# A nanobody against a DUF4259 protein

A histidine projected from a helix of the target, offering a binder both a flat ring to lie against and nitrogens for hydrogen bonding. Around it lay leucines, threonines, a tryptophan and several acidic side chains. The target was the DUF4259 domain-containing protein of Pedococcus bigeumensis, and the binder was a nanobody of 113 residues. Nothing was measured: all structures and effects on binding were computed.

Target sequence: MSTRPGTNGCLRRTRAGASRRLLAPSKEHRCHRLWRLEMGATGAGPFENDDALDFLDELEDSQHDVRRKRVESALDRVVRARGYIEAPTMSQAVAAAVVVAACDDFESVVRERNVPRWVDEEPIDVDEGLEELASQALHRALQSDDNELWELWAEGDGGERFTAKLTHYLDALGD

Starting nanobody: DVQLQASGGGSVQAGGSLRLSCVASQNIVSNAVMGWYRQVPGSQRERVALIVNDFIEYAGSVEGRFTISRDNAKNSIYLQMNNLKPEDSAVYYCRAYYYRRYWGQGTQVTVSS

Modelled complex:
Amino acid sequence: MSTRPGTNGCLRRTRAGASRRLLAPSKEHRCHRLWRLEMGATGAGPFENDDALDFLDELEDSQHDVRRKRVESALDRVVRARGYIEAPTMSQAVAAAVVVAACDDFESVVRERNVPRWVDEEPIDVDEGLEELASQALHRALQSDDNELWELWAEGDGGERFTAKLTHYLDALGD
Amino acid sequence: DVQLQASGGGSVQAGGSLRLSCVASQNIVSNAVMGWYRQVPGSQRERVALIVNDFIEYAGSVEGRFTISRDNAKNSIYLQMNNLKPEDSAVYYCRAYYYRRYWGQGTQVTVSS
Repeated sequence: MSTRPGTNGCLRRTRAGASRRLLAPSKEHRCHRLWRLEMGATGAGPFENDDALDFLDELEDSQHDVRRKRVESALDRVVRARGYIEAPTMSQAVAAAVVVAACDDFESVVRERNVPRWVDEEPIDVDEGLEELASQALHRALQSDDNELWELWAEGDGGERFTAKLTHYLDALGD
Repeated sequence: DVQLQASGGGSVQAGGSLRLSCVASQNIVSNAVMGWYRQVPGSQRERVALIVNDFIEYAGSVEGRFTISRDNAKNSIYLQMNNLKPEDSAVYYCRAYYYRRYWGQGTQVTVSS
């Protein structure tokens, strides 16, 4: 992962060195918008940001029999979290949950961009346990407390579309 | 375990109104994904309205006529249904997602021409 060039405090982020730099409200808003653009958030879809795409690349590069474990791990980091969840972690959990939905029923993602081909061609096995874990991660992503991704969407455009996507997948994962 | 109790269904003439209520047995409504769904015999259940945090979404067929609301103090959600049409006739269910999915018992809404 290459280091991005820094700008006025907000844009000096690496994925490994991310930290809270919440300054004055106007600077936070500017940083929030710049962070979203710089992190490759092109829309409100689950696969429309750099963190999600990095996770999907990791799955693509994995042996098939490892993919389920990587998906579970991404979900667990959010579901088992006891404190503040940073946006990259949440974005990857959301992507993982949508991968679960797609592997269970590919029709759920026919309107999504950047869906990996292997999801249709060689889906991972989805049991009730994995469905529940994915649902729990989406539910957590919808909670406002200790949730950087929620904070970023709540202050910008697209939060309604983001929320609609998560609830769509919450429905897709259940009855 | 959470139980959801839906009520307020009944029969009404087209153009009339009904208000559905759903009470949860535990204090979950403020943090749950809450919704109203309906089912006509022989069809799949469809989402009518959903509320989570400050976000509300309606099915296109009911937007402008139905209003979902939440009362956290009463641990309840409501569905105000105005300008009812015969095609709104269905069994209506409330659903909560709070760590897992809970369904209420249905309440019948019948709208006559």

Numbering runs sequentially along each chain and follows no antibody scheme. At the start, the histidine, His139, met binder Asn31 and Tyr97, while target Asp171 formed salt bridges with binder Arg47 and Arg95. Each trial added one mutation to the running best, always within the binding loops, CDR1 to CDR3.

## Glu57Ile

Glu57Ile, in CDR2, ranked better than the start and became the running best. The glutamate had only grazed target Ala164 and Thr167, whereas isoleucine packed against both, and their methyl groups plausibly suited a hydrocarbon better than a charge.

The nanobody also shifted. Its Asn31 exchanged backbone hydrogen bonds to target His139 and Gln143 for a bond to Ser144 and contact with Asp145. Binder Val33 reached His139, and Tyr37 lost its bond to target Asp171. The gain may therefore have reflected the new pose as well as local packing.

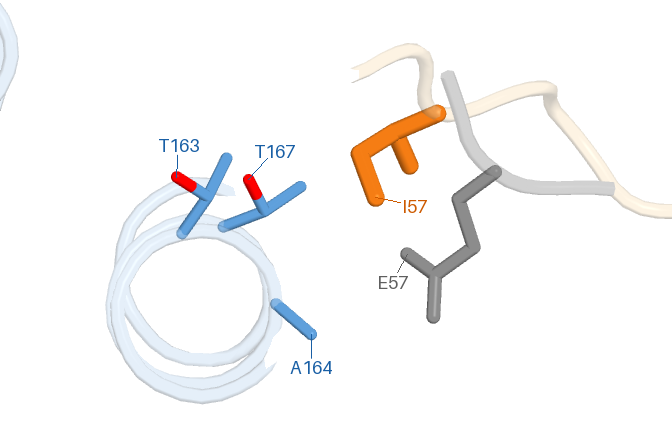
Glu57Ile beside target Thr163, Ala164 and Thr167, with the old side chain gray, the new one orange and target residues blue. Throughout, dashed lines are the polar contacts of just the one model drawn; the text follows the consensus of the predictions, so the two can differ.

## Asn53Tyr

With Asn53Tyr, in CDR2, the design was predicted to bind far worse. Asparagine had hydrogen-bonded to target Ser144 and rested on Trp150. Tyrosine bonded to His139 and Gln143 and touched Leu142, but the pose moved and binder Asn31 lost its hold on Ser144 and Asp145. The larger side chain apparently made its contacts at a neighbor's expense.

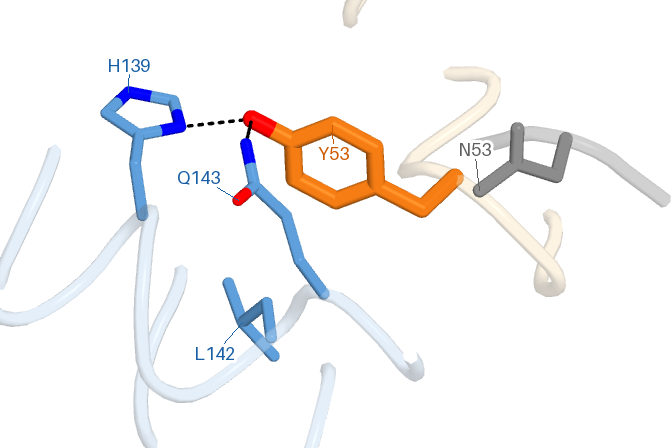
Asn53Tyr with target His139, Leu142 and Gln143, the old binder overlaid on the new pose.

## Arg95Leu

Arg95Leu, in CDR3, left the ranking essentially unchanged and was not kept. Arginine had packed against and hydrogen-bonded to target His139 and formed a salt bridge with Asp175, while leucine made no lasting contact. Those polar interactions may have barely repaid the cost of removing water from them.

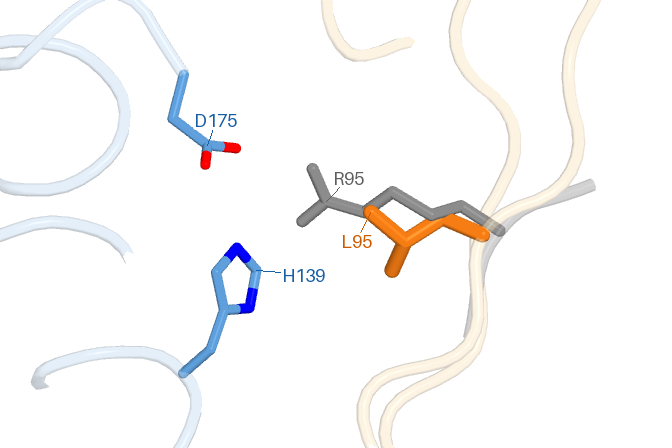
Arg95Leu near target His139 and Asp175.

## Tyr98Gln

Tyr98Gln, in CDR3, ranked far lower. The tyrosine had lain against target Gln143 and Asp145 and hydrogen-bonded to the latter. The variant could not be placed reliably on the target, so the glutamine's contacts remained unknown.

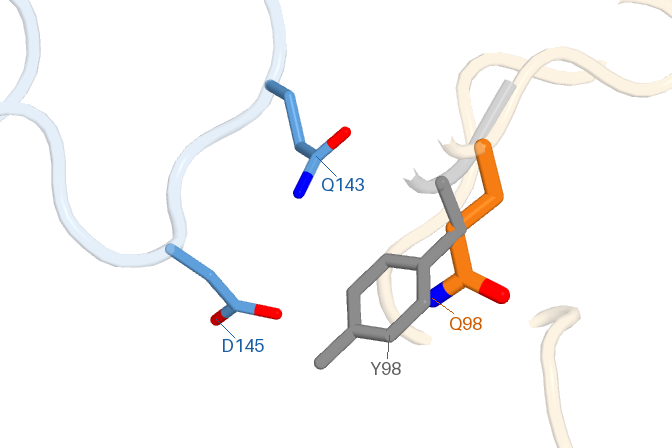
Tyr98Gln with target Gln143 and Asp145.

## Tyr98Asn

Tyr98Asn was computed to be strongly unfavorable. The short amide only brushed target His139, giving up the tyrosine's contacts with Gln143 and Asp145, and binder Asn31 lost its bond to Ser144. Both amides could donate hydrogen bonds, which suggested that the ring's reach and surface mattered too.

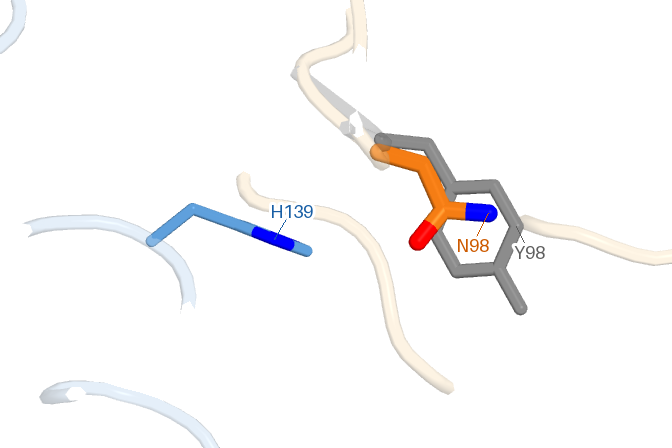
Tyr98Asn near target His139, the old binder overlaid on the new pose.

## Tyr99Phe

The Tyr99Phe variant, altered in CDR3, was expected to be a much weaker binder. Tyrosine had packed against target Arg140 and Gln143 and hydrogen-bonded to Gln143 and Asp146, with its backbone also bonding to Gln143. Phenylalanine, lacking only the hydroxyl, merely skimmed Gln136 and His139 in a shifted pose, and binder Asn31 and Tyr37 reverted to their starting hydrogen bonds. The hydroxyl may have helped to hold the newer pose.

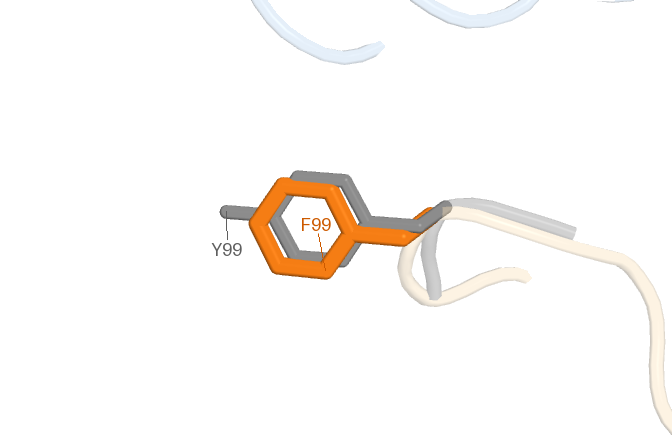
Tyr99Phe, the old binder overlaid on the new pose, with no target residue near enough to draw.

## Tyr99Ile

Tyr99Ile ranked far worse. The backbone bond to target Gln143 survived, but the side-chain contacts with Arg140, Gln143 and Asp146 did not. A short, branched hydrocarbon seemed a poor substitute for a flat ring with a polar tip.

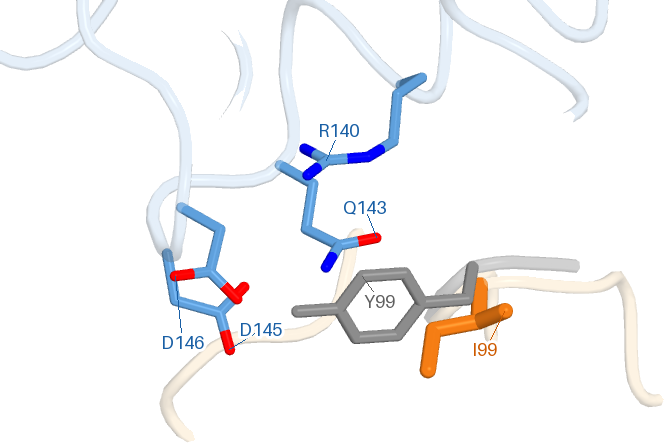
Tyr99Ile with target Arg140, Gln143, Asp145 and Asp146.

## Phe55Asn

Phe55Asn, in CDR2, was predicted to bind better and joined Glu57Ile in the running best. Phenylalanine had rested on target Trp150, Gly159 and Glu160. Asparagine packed against Glu160 and Thr163 and hydrogen-bonded to the Glu160 backbone. A small amide probably suited this polar stretch of helix well enough to outweigh the lost tryptophan contact.

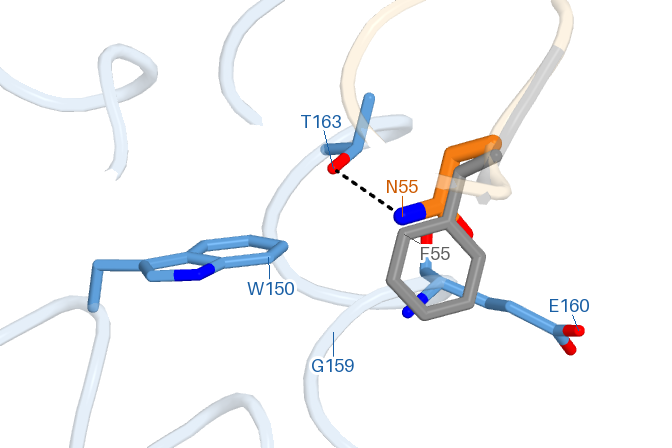
Phe55Asn with target Trp150, Gly159, Glu160 and Thr163.

## Tyr97Glu

Tyr97Glu, in CDR3, ranked lower than the new running best. Tyrosine had covered target His139 and Arg140. Glutamate kept only the histidine contact and brought its negative charge close to Asp175. Lost packing was a likely cause, perhaps compounded by repulsion.

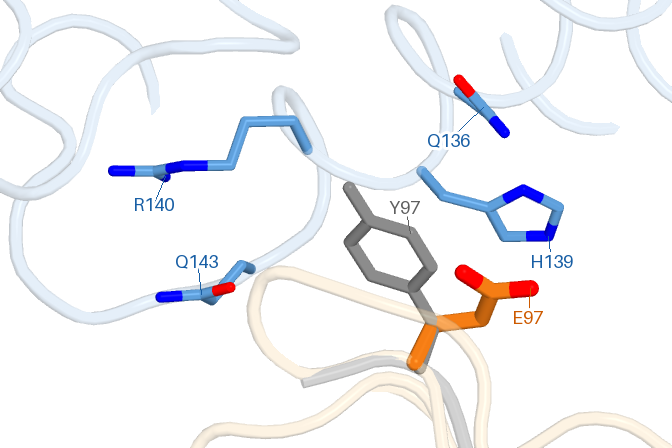
Tyr97Glu with target Gln136, His139, Arg140 and Gln143.

## Tyr99Phe alongside Asn55

Repeated on the design carrying Asn55, Tyr99Phe was computed to be unfavorable. This time the ring stayed against target Arg140 and Gln143 and the backbone bond held, but the side-chain hydrogen bonds to Gln143 and Asp146 disappeared. The penalty, milder than before, suggested that the hydroxyl mattered even when the ring remained seated.

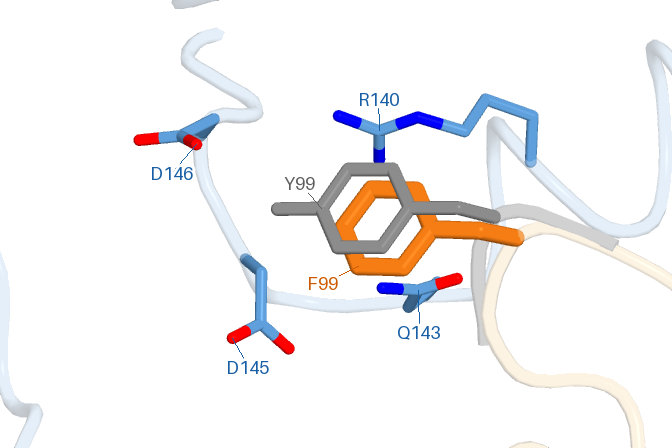
Tyr99Phe with target Arg140, Gln143, Asp145 and Asp146.

## Tyr98Arg

Tyr98Arg was predicted to bind much worse. Arginine formed a salt bridge with target Asp145 but lost the tyrosine's packing against that residue and Gln143. Binder Asn31 also lost its bonds to Ser144. Complementary charge evidently could not replace the fit of the ring.

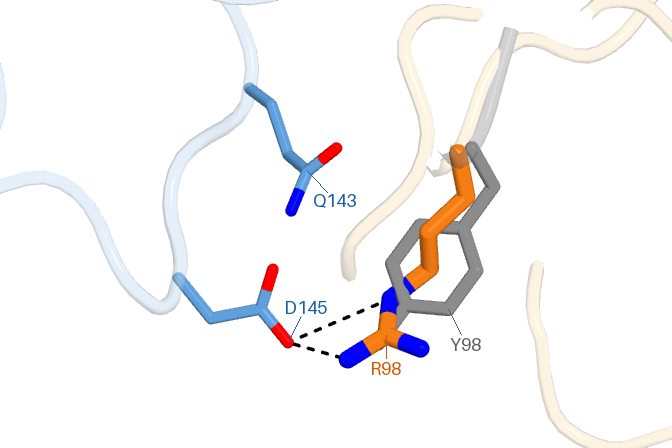
Tyr98Arg with target Gln143 and Asp145.

## Tyr97Gln

Tyr97Gln ranked far lower. It removed the ring that had rested on target His139 and Arg140, and no dependable pose emerged. The contacts did not explain why neutral glutamine fared worse than glutamate, but charge repulsion alone could not account for this position's sensitivity.

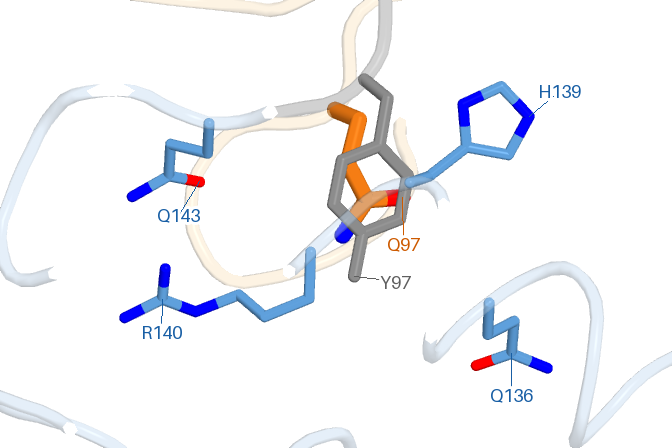
Tyr97Gln with target Gln136, His139, Arg140 and Gln143.

## Val33Tyr

Val33Tyr, in CDR1, gave what was expected to be a far weaker binder. Tyrosine retained the valine's contacts with target His139 and Leu142 and added Leu170. However, binder Asn31 lost its backbone pairing with Ser144, and framework residues Tyr37 and Arg47 lost hydrogen bonds to target Asp175. The extra bulk probably disturbed the surrounding fit.

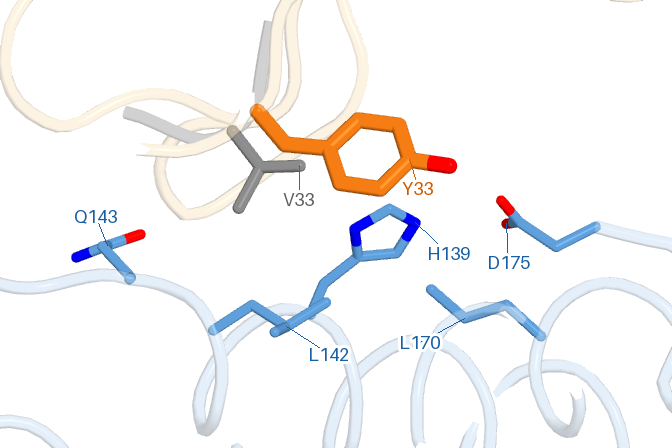
Val33Tyr with target His139, Leu142, Gln143, Leu170 and Asp175.

## Val52Phe

Val52Phe, in CDR2, was computed to be highly unfavorable. Valine had sat against target Leu142, and with phenylalanine the complex had no convincing arrangement. Crowding was a reasonable explanation, though there was no pose to confirm it.

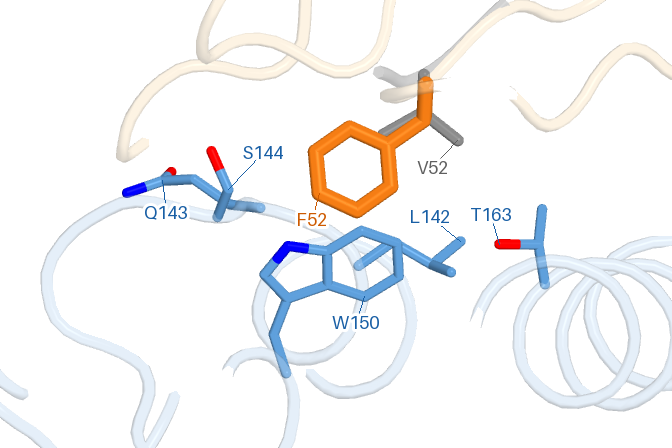
Val52Phe overlaid on the earlier design's pose, with target Leu142, Gln143, Ser144, Trp150 and Thr163.

## Arg101Phe

Arg101Phe, in CDR3, ranked higher and was carried forward. Arginine had formed salt bridges with target Glu132 and Asp175 and a hydrogen bond to Ser135. Phenylalanine gave these up to lie against Gln136 and His139. A rigid ring covering the helix may have been worth more than the ion pairs of a flexible side chain competing with water.

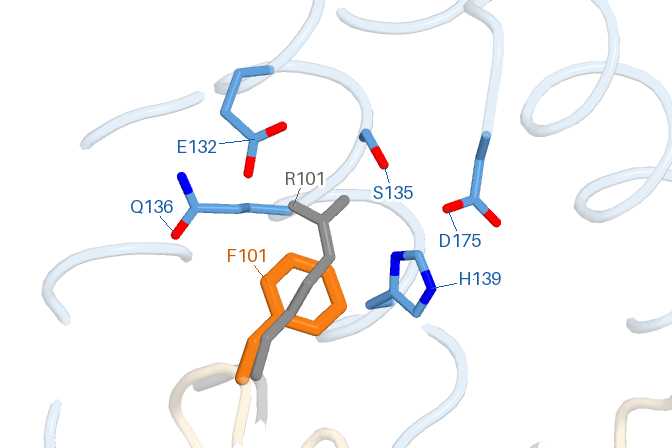
Arg101Phe with target Glu132, Ser135, Gln136, His139 and Asp175.

## Tyr97Gly

Against this running best, Tyr97Gly ranked far worse. Glycine left no side chain to cover target His139 and Arg140, and the binder's position became uncertain. Added loop flexibility may have contributed, but the feature shared by every replacement here was loss of the ring.

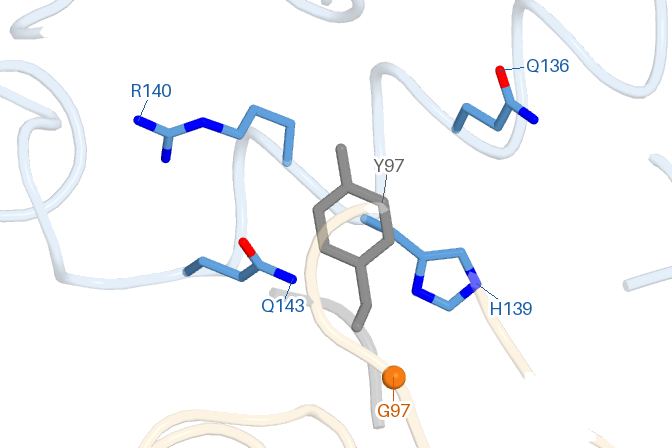
Tyr97Gly with target Gln136, His139, Arg140 and Gln143.

## Tyr99Ser

Tyr99Ser was predicted to bind far worse. Of the tyrosine's contacts with target Arg140, Gln143 and Asp146, only the backbone bond to Gln143 remained. Serine supplied a hydroxyl, but presumably on too short a stalk to reach the same partners.

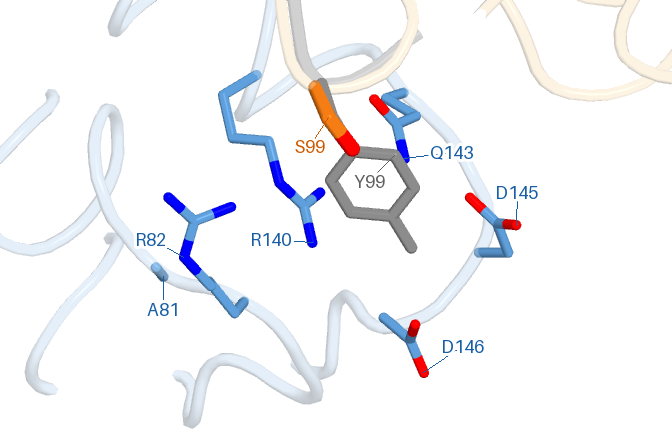
Tyr99Ser with target Ala81, Arg82, Arg140, Gln143, Asp145 and Asp146.

## Tyr99Met

Tyr99Met ranked much lower. Methionine kept the backbone bond to target Gln143, but its side chain touched Arg82 in place of Arg140, Gln143 and Asp146. Together with the other replacements, this suggested that the position needed both ring and hydroxyl.

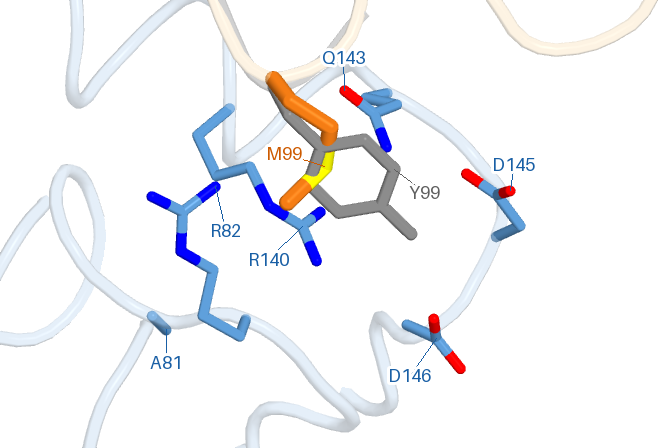
Tyr99Met with target Ala81, Arg82, Arg140, Gln143, Asp145 and Asp146.

## Glu57Ile/Phe55Asn/Arg101Phe

The best design overall was Glu57Ile/Phe55Asn/Arg101Phe. It ranked far better than the start, and its interface was predicted with confidence.

Final nanobody: DVQLQASGGGSVQAGGSLRLSCVASQNIVSNAVMGWYRQVPGSQRERVALIVNDNIIYAGSVEGRFTISRDNAKNSIYLQMNNLKPEDSAVYYCRAYYYRFYWGQGTQVTVSS

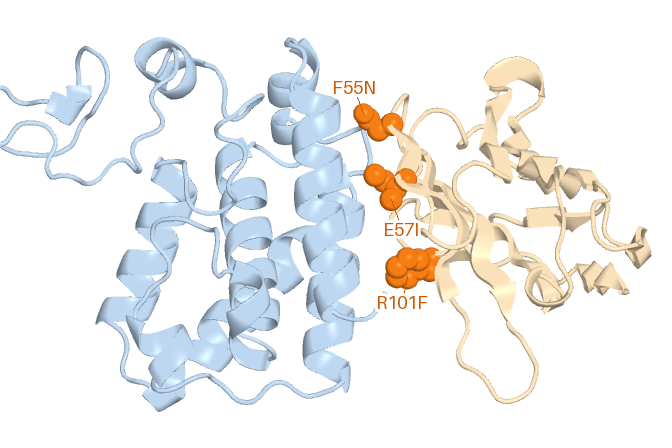
The whole final complex, with the target pale blue, the binder pale orange and the side chains from Glu57Ile/Phe55Asn/Arg101Phe as orange spheres.

## What the predictions favored

The predictions favored an aromatic CDR3 spread over the target from Gln136 to Asp146. Binder Tyr97 covered His139 and Arg140, Tyr98 engaged Gln143 and Asp145, and Tyr99 combined ring packing with hydrogen bonds to Gln143 and Asp146. Every replacement tried for these tyrosines ranked lower, and phenylalanine at binder position 101 extended the aromatic surface.

In the other loops, compact side chains were preferred. The best design kept binder Val33 and Val52 against target Leu142, and Asn31 and Asn53 bonded to target Ser144, although Asn31 itself was never varied. Along the target helix from Glu160 to Thr167, a small amide was favored at binder position 55 and a branched hydrocarbon at 57.

The changes to avoid were loss of the CDR3 tyrosines and bulky rings at binder positions 33, 52 and 53. Salt bridges were a poor guide despite the acidic site: the design ranked about the same without Arg95, better without Arg101, and far worse with arginine at 98. Close packing that preserved the hydrogen bonds to the target's Gln143 to Asp146 loop was the better guide to predicted binding.